Mutating a minibinder against a DUF3168 domain-containing protein

The target was a DUF3168 domain-containing protein. Its binding site combined a helix near the amino terminus with a strand and the loop that follows it.

Target sequence: MTESDLFHLLSPVLPSQVFPYVAPQEEPAITPPWLIFSFYDIDEDVLSGQASTMTQIQIDVYAKTPDMARDIRAKALLAIQVLAPVNIVRKQDYEPDTSLYRATIECQVWQ

Starting binder, 73 residues long: NEEVDEEEIEELIEFFKDFFGPEEYLEYLRRFLGLPPDASEEEIRRRFRRWARRYPRKFRIMRRMQRRWYARQ

The two are predicted to dock like this:
């Protein structure tokens, strides 16, 4: 699984407002909502000598209201089901630097 | 010194072409930079260079994505 795979799965959830790793430009600010995703690979080649990769995924939705952030996150979770994500954790908070609500998914995908 | 040189910027732009595709990467950069949908490639490249030099830490995060992606190809 690559960044391109995840981008194409998530892009329909929020067209033109999905950004890998780095939030969009702050000056001039773009209009929320937007979605940021990132992932990190952990290589698991300790067994049998075969390469095995666990991918830790994080998806952050920023929006003007907490309900909007949660709704978009729910759609994002549905969009990634084809990856068979496990250990799904959902978090919510408020980002004071941007004055926006954030809804987060953390999960893992095995390759 | 967090200076970003021109070669690094060009390498990242070429990565965006590979990652998003030859037409789609310009639309991504327009959205990322807050540019109008008809901004030219020349304007996009100029604004991206400005952004990269203004925000070298964010640029380095994108360079990490670039390295991971090419390592897996």
């Amino acid at each position: 699984m690559t960044e391109s795979d995840l981008f194409h799965l998530l892009s329909p959830v929020l067209p033109s407002q999905v950004f890998p790793y780095v939030a969009p430009q702050e000056e001039p600010a773009i209009t929320p909502p937007w979605l940021i995703f990132s992932f990190y690979d952990i290589d698991e080649d300790v067994l049998s000598g075969q390469a095995s990769t666990m991918t830790q995924i994080q998806i952050d939705v920023y929006a003007k209201t907490p309900d909007m952030a949660r709704d978009i996150r729910a759609k994002a979770l549905l969009a990634i089901q084809v990856l068979a994500p496990v250990n799904i954790v959902r978090k919510q908070d408020y980002e004071p630097d941007t004055s926006l609500y954030r809804a987060t998914i953390e999960c893992q995908v095995w390759q | 010194n967090e200076e970003v040189d021109e070669e690094e910027i060009e390498e990242l732009i070429e990565f965006f072409k590979d990652f998003f595709g030859p037409e789609e990467y310009l639309e991504y950069l327009r959205r990322f930079l807050g540019l109008p949908p008809d901004a030219s490639e020349e304007e996009i490249r100029r604004r991206f260079r400005r952004w990269a030099r203004r925000y070298p830490r964010k640029f380095r995060i994108m360079r990490r994505m670039q390295r991971r992606w090419y390592a897996r190809q």

On the target, the helix presented Glu3, Ser4 and Phe7, while the strand and loop offered a largely hydrophobic stretch from Val18 to Pro24, flanked by polar Ser16, Gln17 and Gln25. All structures and effects described here were computed, with binding judged at the predicted interface, and none was measured. Each candidate was built on and compared with the reference, the best design so far. The first reference was the starting binder, which could not be placed on the target with confidence.

The first mutation, leucine 12 to isoleucine, was predicted to help binding. Ile12, in the binder's first helix, made no lasting contact with the target, so any benefit was probably indirect, perhaps through the packing of the binder's own helices. This candidate became the reference.

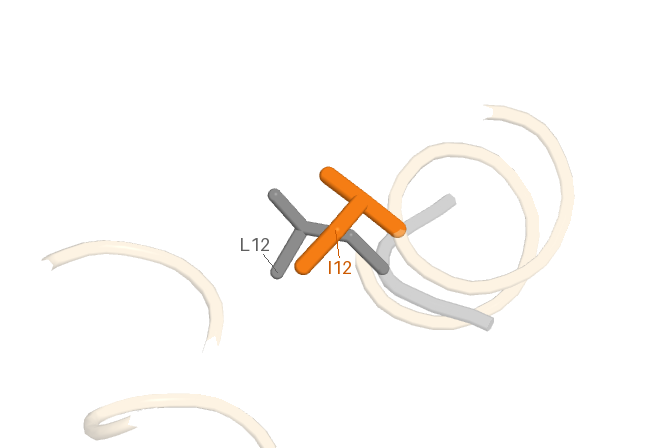
Leucine 12 to isoleucine, with the old side chain gray and the new one orange; target residues, blue in close-ups, are too distant to appear here. These views use one predicted model apiece and draw its polar contacts as dashes; the text goes by what most predictions agree on, which may be fewer bonds.

Predicted affinity fell sharply following the mutation of phenylalanine 32 to leucine. From the binder's second helix, Phe32 had rested against target Phe19, Val22, Ala23 and Pro24, while its backbone hydrogen-bonded to that of target Gln25. With leucine, no reliable complex emerged. The smaller side chain may have covered too little of the patch to hold this particular design in place.

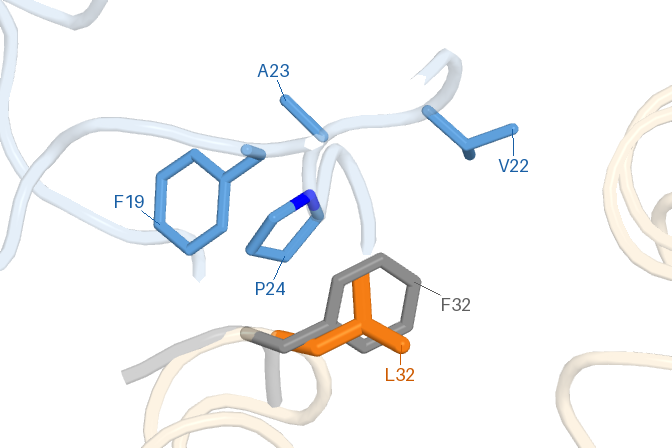
Phenylalanine 32 to leucine, beside target Phe19, Val22, Ala23 and Pro24.

The methionine 62 to phenylalanine candidate was predicted to engage the target more strongly than the reference did. Both side chains, in the binder's fourth helix, lay against target Val22. Since the partner was unchanged, a plausible reading is that a rigid ring fitted the valine better than a flexible chain. Phe62 was carried forward.

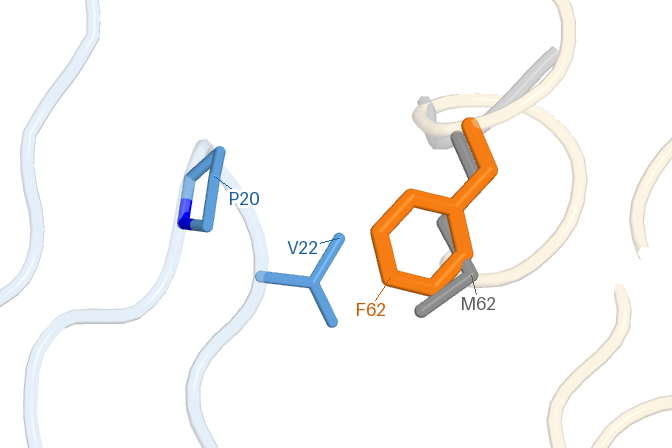
Methionine 62 to phenylalanine, beside target Pro20 and Val22.

With methionine 65 mutated to arginine, modeled binding was far worse than for the reference. Met65, also in the binder's fourth helix, had nestled against target Glu3, Pro20 and Tyr21. Although arginine can pair with glutamate, the candidate had no dependable placement, suggesting that a charge was poorly tolerated beside the proline and tyrosine rings.

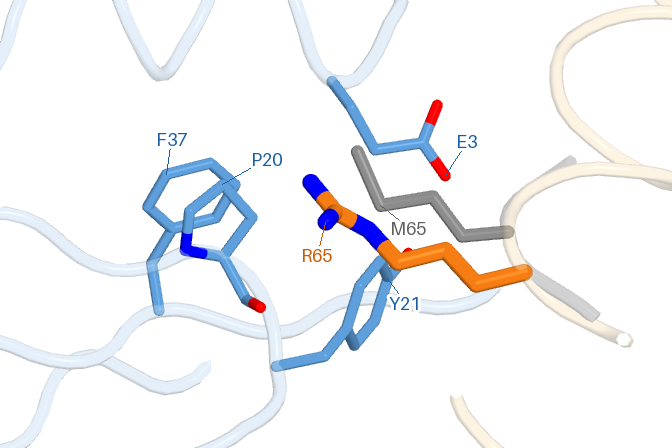
Methionine 65 to arginine, overlaid on the reference pose, with target Glu3, Pro20, Tyr21 and Phe37.

For phenylalanine 32 to isoleucine, predicted affinity was severely compromised. The binder's ring had covered target Phe19, Val22, Ala23 and Pro24, and without it the docking became uncertain. Isoleucine is also hydrophobic, but it branches close to the backbone, a shape that may have suited this helical position poorly.

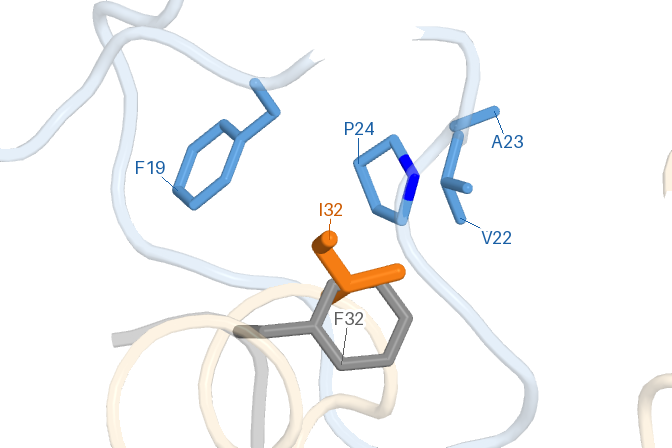
Phenylalanine 32 to isoleucine, beside target Phe19, Val22, Ala23 and Pro24.

The next mutation modeled was the binder's phenylalanine 19 to valine, and it appeared to impair binding greatly. This residue in the first helix had leaned on target Glu3 and Ser4, a reminder that polar residues also offer surface for packing. Valine was probably too short to reach them, and no convincing complex formed.

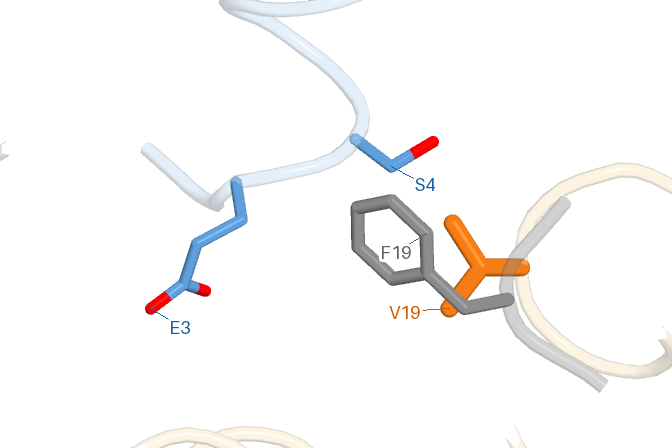
Binder phenylalanine 19 to valine, overlaid on the reference pose, with target Glu3 and Ser4.

The tyrosine 28 to leucine mutation was predicted to hurt binding badly. In the binder's second helix, Tyr28 had lain against target Phe19 and Pro20. Leu28 touched target Phe7 and Ser16 instead, and binder Phe19 gained a backbone hydrogen bond to target Ser4. These new contacts apparently could not make up for losing the ring on the target's strand.

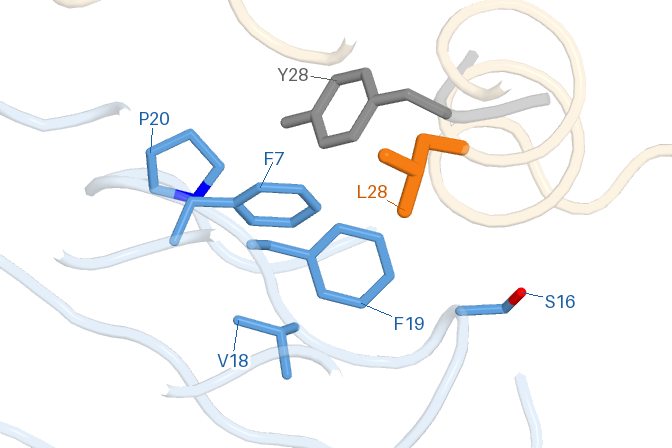
Tyrosine 28 to leucine, among target Phe7, Ser16, Val18, Phe19 and Pro20.

Computed affinity dropped steeply after methionine 65 was mutated to lysine. Methionine's fit against target Glu3, Pro20 and Tyr21 gave way to an unsettled binding mode. Lysine is similarly slender and flexible, so this result, together with that for arginine, pointed to positive charge as the likely problem.

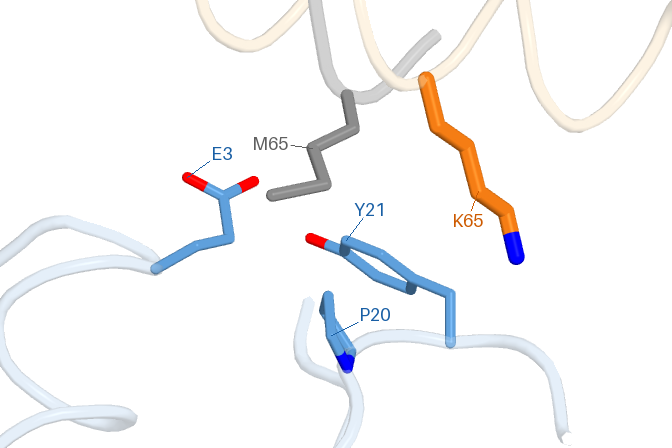
Methionine 65 to lysine, beside target Glu3, Pro20 and Tyr21.

The candidate with binder phenylalanine 19 mutated to histidine was expected to engage the target far less strongly than the reference. Phenylalanine had packed along target Glu3 and Ser4, whereas the histidine design could not be positioned reliably. Histidine keeps a ring but is smaller and more polar, so it may, like valine, have offered too little nonpolar surface.

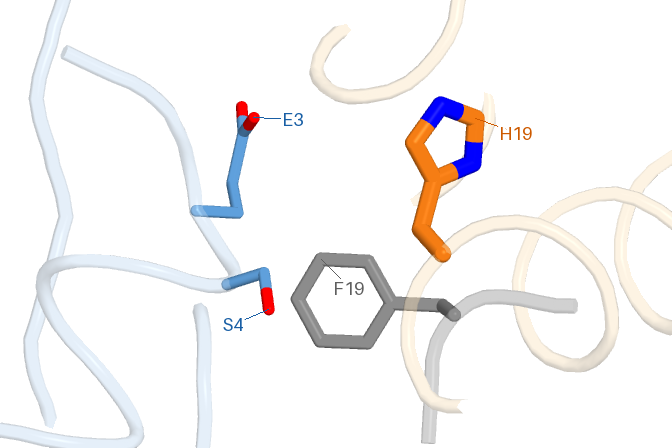
Binder phenylalanine 19 to histidine, beside target Glu3 and Ser4.

With tyrosine 28 mutated to valine, predicted engagement was much poorer. No trustworthy arrangement replaced the one in which tyrosine met target Phe19 and Pro20. As with leucine, a smaller aliphatic side chain seemed unable to supply the reach and flat face of the ring.

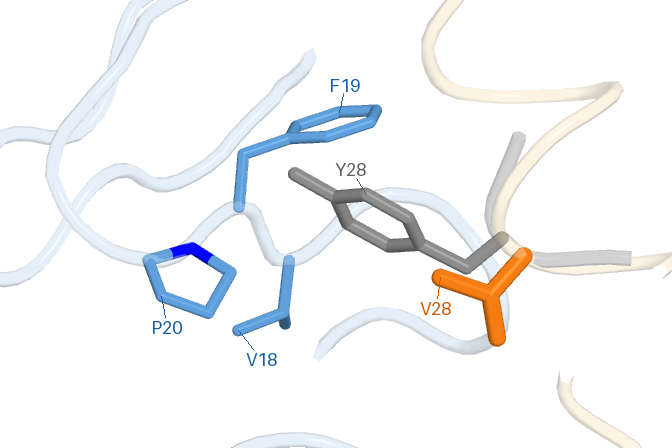
Tyrosine 28 to valine, overlaid on the reference pose, with target Val18, Phe19 and Pro20.

Alanine 52 to leucine left the computed affinity heavily compromised. Ala52, in the binder's third helix, had no persistent contact with the target, yet the mutant lost its defined placement. The contacts did not explain this, though the larger side chain may have crowded the binder's own fold.

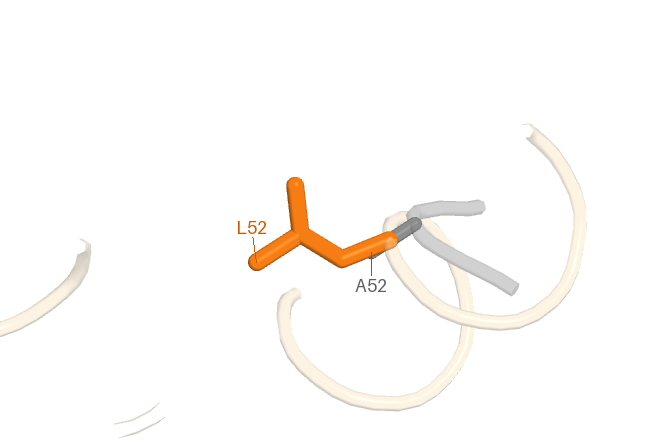
Alanine 52 to leucine, with no target residue near enough to be drawn.

Phenylalanine 20 to leucine and tyrosine 28 to glutamate were modeled together and appeared to weaken binding greatly. Binder Phe20, in the first helix, had bridged target Phe7 and Pro20, while binder Tyr28 had met target Phe19 and Pro20. The double mutant found no clear seat. Removing both rings and adding a charge probably suited this hydrophobic surface poorly, but the blame could not be divided between the mutations.

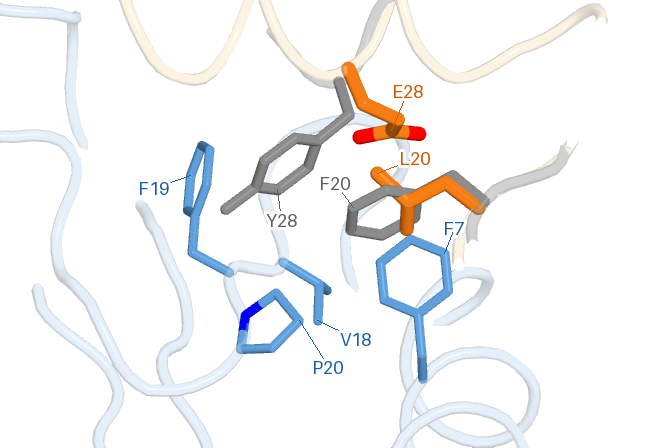
Phenylalanine 20 to leucine and tyrosine 28 to glutamate, overlaid on the reference pose, with target Phe7, Val18, Phe19 and Pro20.

The combination of aspartate 5 to threonine and phenylalanine 32 to leucine was predicted to help binding. Position 5, in a binder loop, had no stable target contact before or after. Leu32 kept the packing against target Phe19, gave up Val22, Ala23 and Pro24, and formed a hydrogen bond between its backbone and that of target Gln25. The same leucine had fared badly earlier, in a design lacking both Thr5 and Phe62, so its effect evidently depended on the surrounding sequence. The contacts did not explain the reversal, and neither new mutation could be credited alone. Both entered the reference.

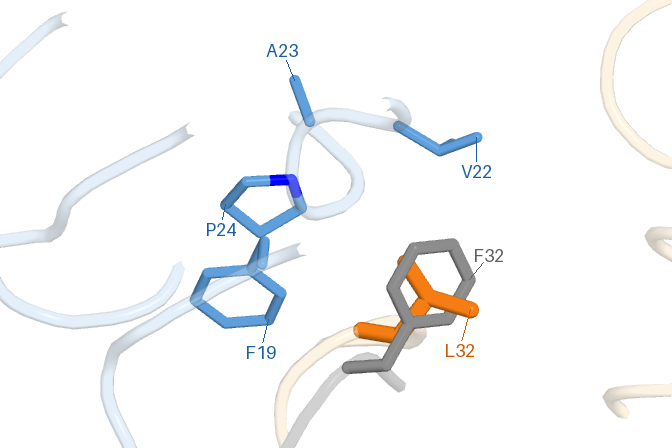
Phenylalanine 32 to leucine, beside target Phe19, Val22, Ala23 and Pro24.

Against this new reference, predicted affinity decreased greatly with glutamate 27 to tyrosine. Glu27, in the binder's second helix, had only grazed target Ser16, whereas tyrosine packed against it. Binder Arg31 also gained contact with target Ile30, and binder Arg72 hydrogen-bonded to the backbone of target Met1. These gains left the decline unexplained and showed that added contacts need not make a better design.

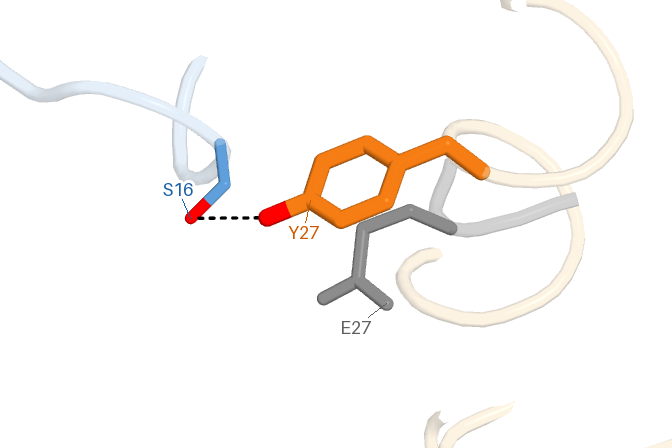
Glutamate 27 to tyrosine, beside target Ser16.

The arginine 31 to glutamate candidate engaged the target far more weakly in the prediction. From the binder's second helix, Arg31 had hydrogen-bonded to target Gln17 and the backbone of target Ser16, while lying against target Ser16 and Phe19. Glutamate is shorter and its charged side chain cannot donate hydrogen bonds, which may be why the complex became ill defined.

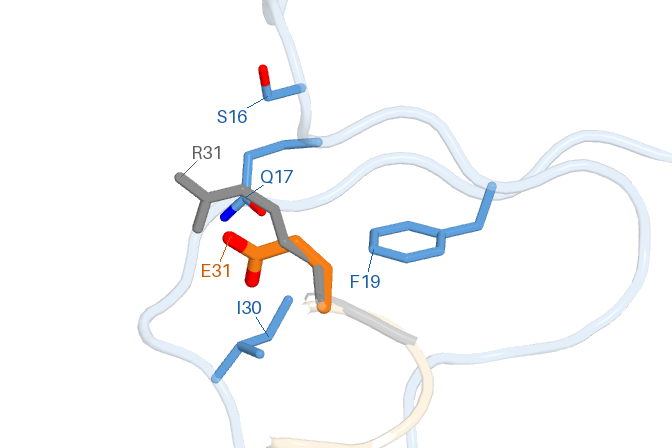
Arginine 31 to glutamate, overlaid on the reference pose, with target Ser16, Gln17, Phe19 and Ile30.

With arginine 31 mutated to tryptophan, modeled binding was also far worse, and the binder's position became doubtful. Tryptophan offers ample packing surface, but it probably could not imitate a flexible chain that lay along target Phe19 and delivered a polar tip to target Ser16 and Gln17.

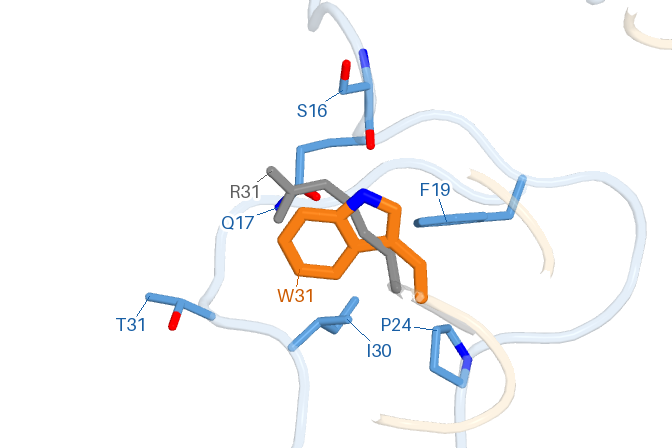
Arginine 31 to tryptophan, among target Ser16, Gln17, Phe19, Pro24, Ile30 and Thr31.

For leucine 32 to tryptophan together with tryptophan 69 to asparagine, expected affinity was much reduced. Binder Leu32 had touched target Phe19 and shared a backbone hydrogen bond with target Gln25, while Trp69, in the binder's fourth helix, had covered target Ser4. No credible docking remained. Crowding at position 32, lost packing at position 69, or both could have been responsible.

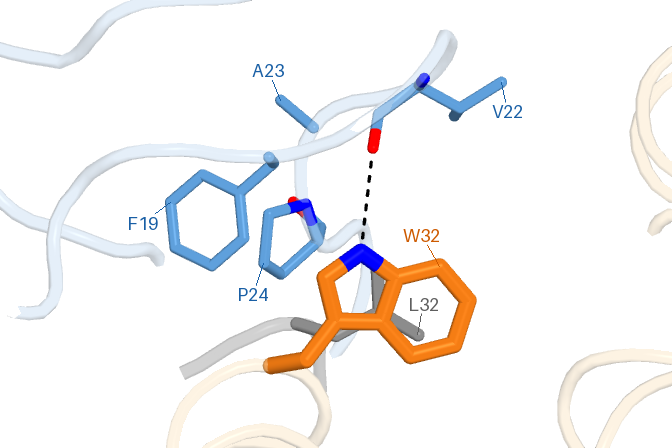
Leucine 32 to tryptophan, beside target Phe19, Val22, Ala23 and Pro24.

When glutamate 6 to aspartate was modeled, it appeared to enhance binding. The mutation shortened a side chain in the binder's first helix while preserving its charge. Neither residue touched the target consistently, so the contacts offered no explanation. Asp6 was kept.

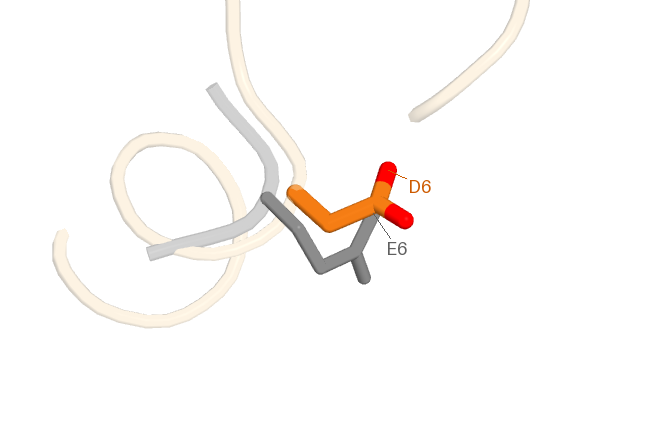
Glutamate 6 to aspartate, with no target residue near enough to be drawn.

That candidate was the best overall, with a confidently modeled interface and far better predicted binding than the starting binder. It carried aspartate 5 to threonine, glutamate 6 to aspartate, leucine 12 to isoleucine, phenylalanine 32 to leucine and methionine 62 to phenylalanine.

Final binder sequence: NEEVTDEEIEEIIEFFKDFFGPEEYLEYLRRLLGLPPDASEEEIRRRFRRWARRYPRKFRIFRRMQRRWYARQ

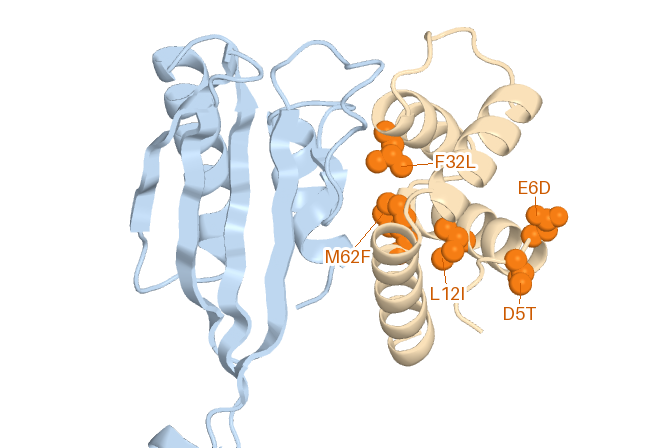
The whole final complex, with the target pale blue, the binder pale orange and side chains that differ from the start shown as orange spheres.

For this target, the predictions favored a largely hydrophobic, aromatic binding face. Against the target's helix, they favored phenylalanine at binder position 19, on target Glu3, Ser4 and Phe7, with binder Phe20 bridging target Phe7 and Pro20. Around target Phe19, they favored the binder's aromatic Tyr28, long Arg31 and hydrophobic residue 32, where leucine succeeded only in the company of Thr5 and Phe62. Arg31 kept its packing on target Phe19 in the final complex but not its hydrogen bonds, so its reach may have mattered as much as its polar tip.

Target Val22 was surrounded by binder Trp51, Lys58, Ile61 and Phe62, with phenylalanine preferred to methionine at the last of these. Uncharged Met65 of the binder suited the surface formed by target Glu3, Pro20 and Tyr21. Further along that binder helix, Arg68 formed a salt bridge with target Glu3, and Trp69 and Arg72 rested on target Ser4 and Thr2, respectively, though none of these three was mutated alone.

The predictions disfavored smaller side chains at binder positions 19 and 28, positive charge at 65, glutamate or tryptophan at 31, isoleucine at 32, and the bulkier residues tried at 27 and 52. They also rewarded conservative mutations away from the interface, at positions 6 and 12, which target contacts alone would not have suggested.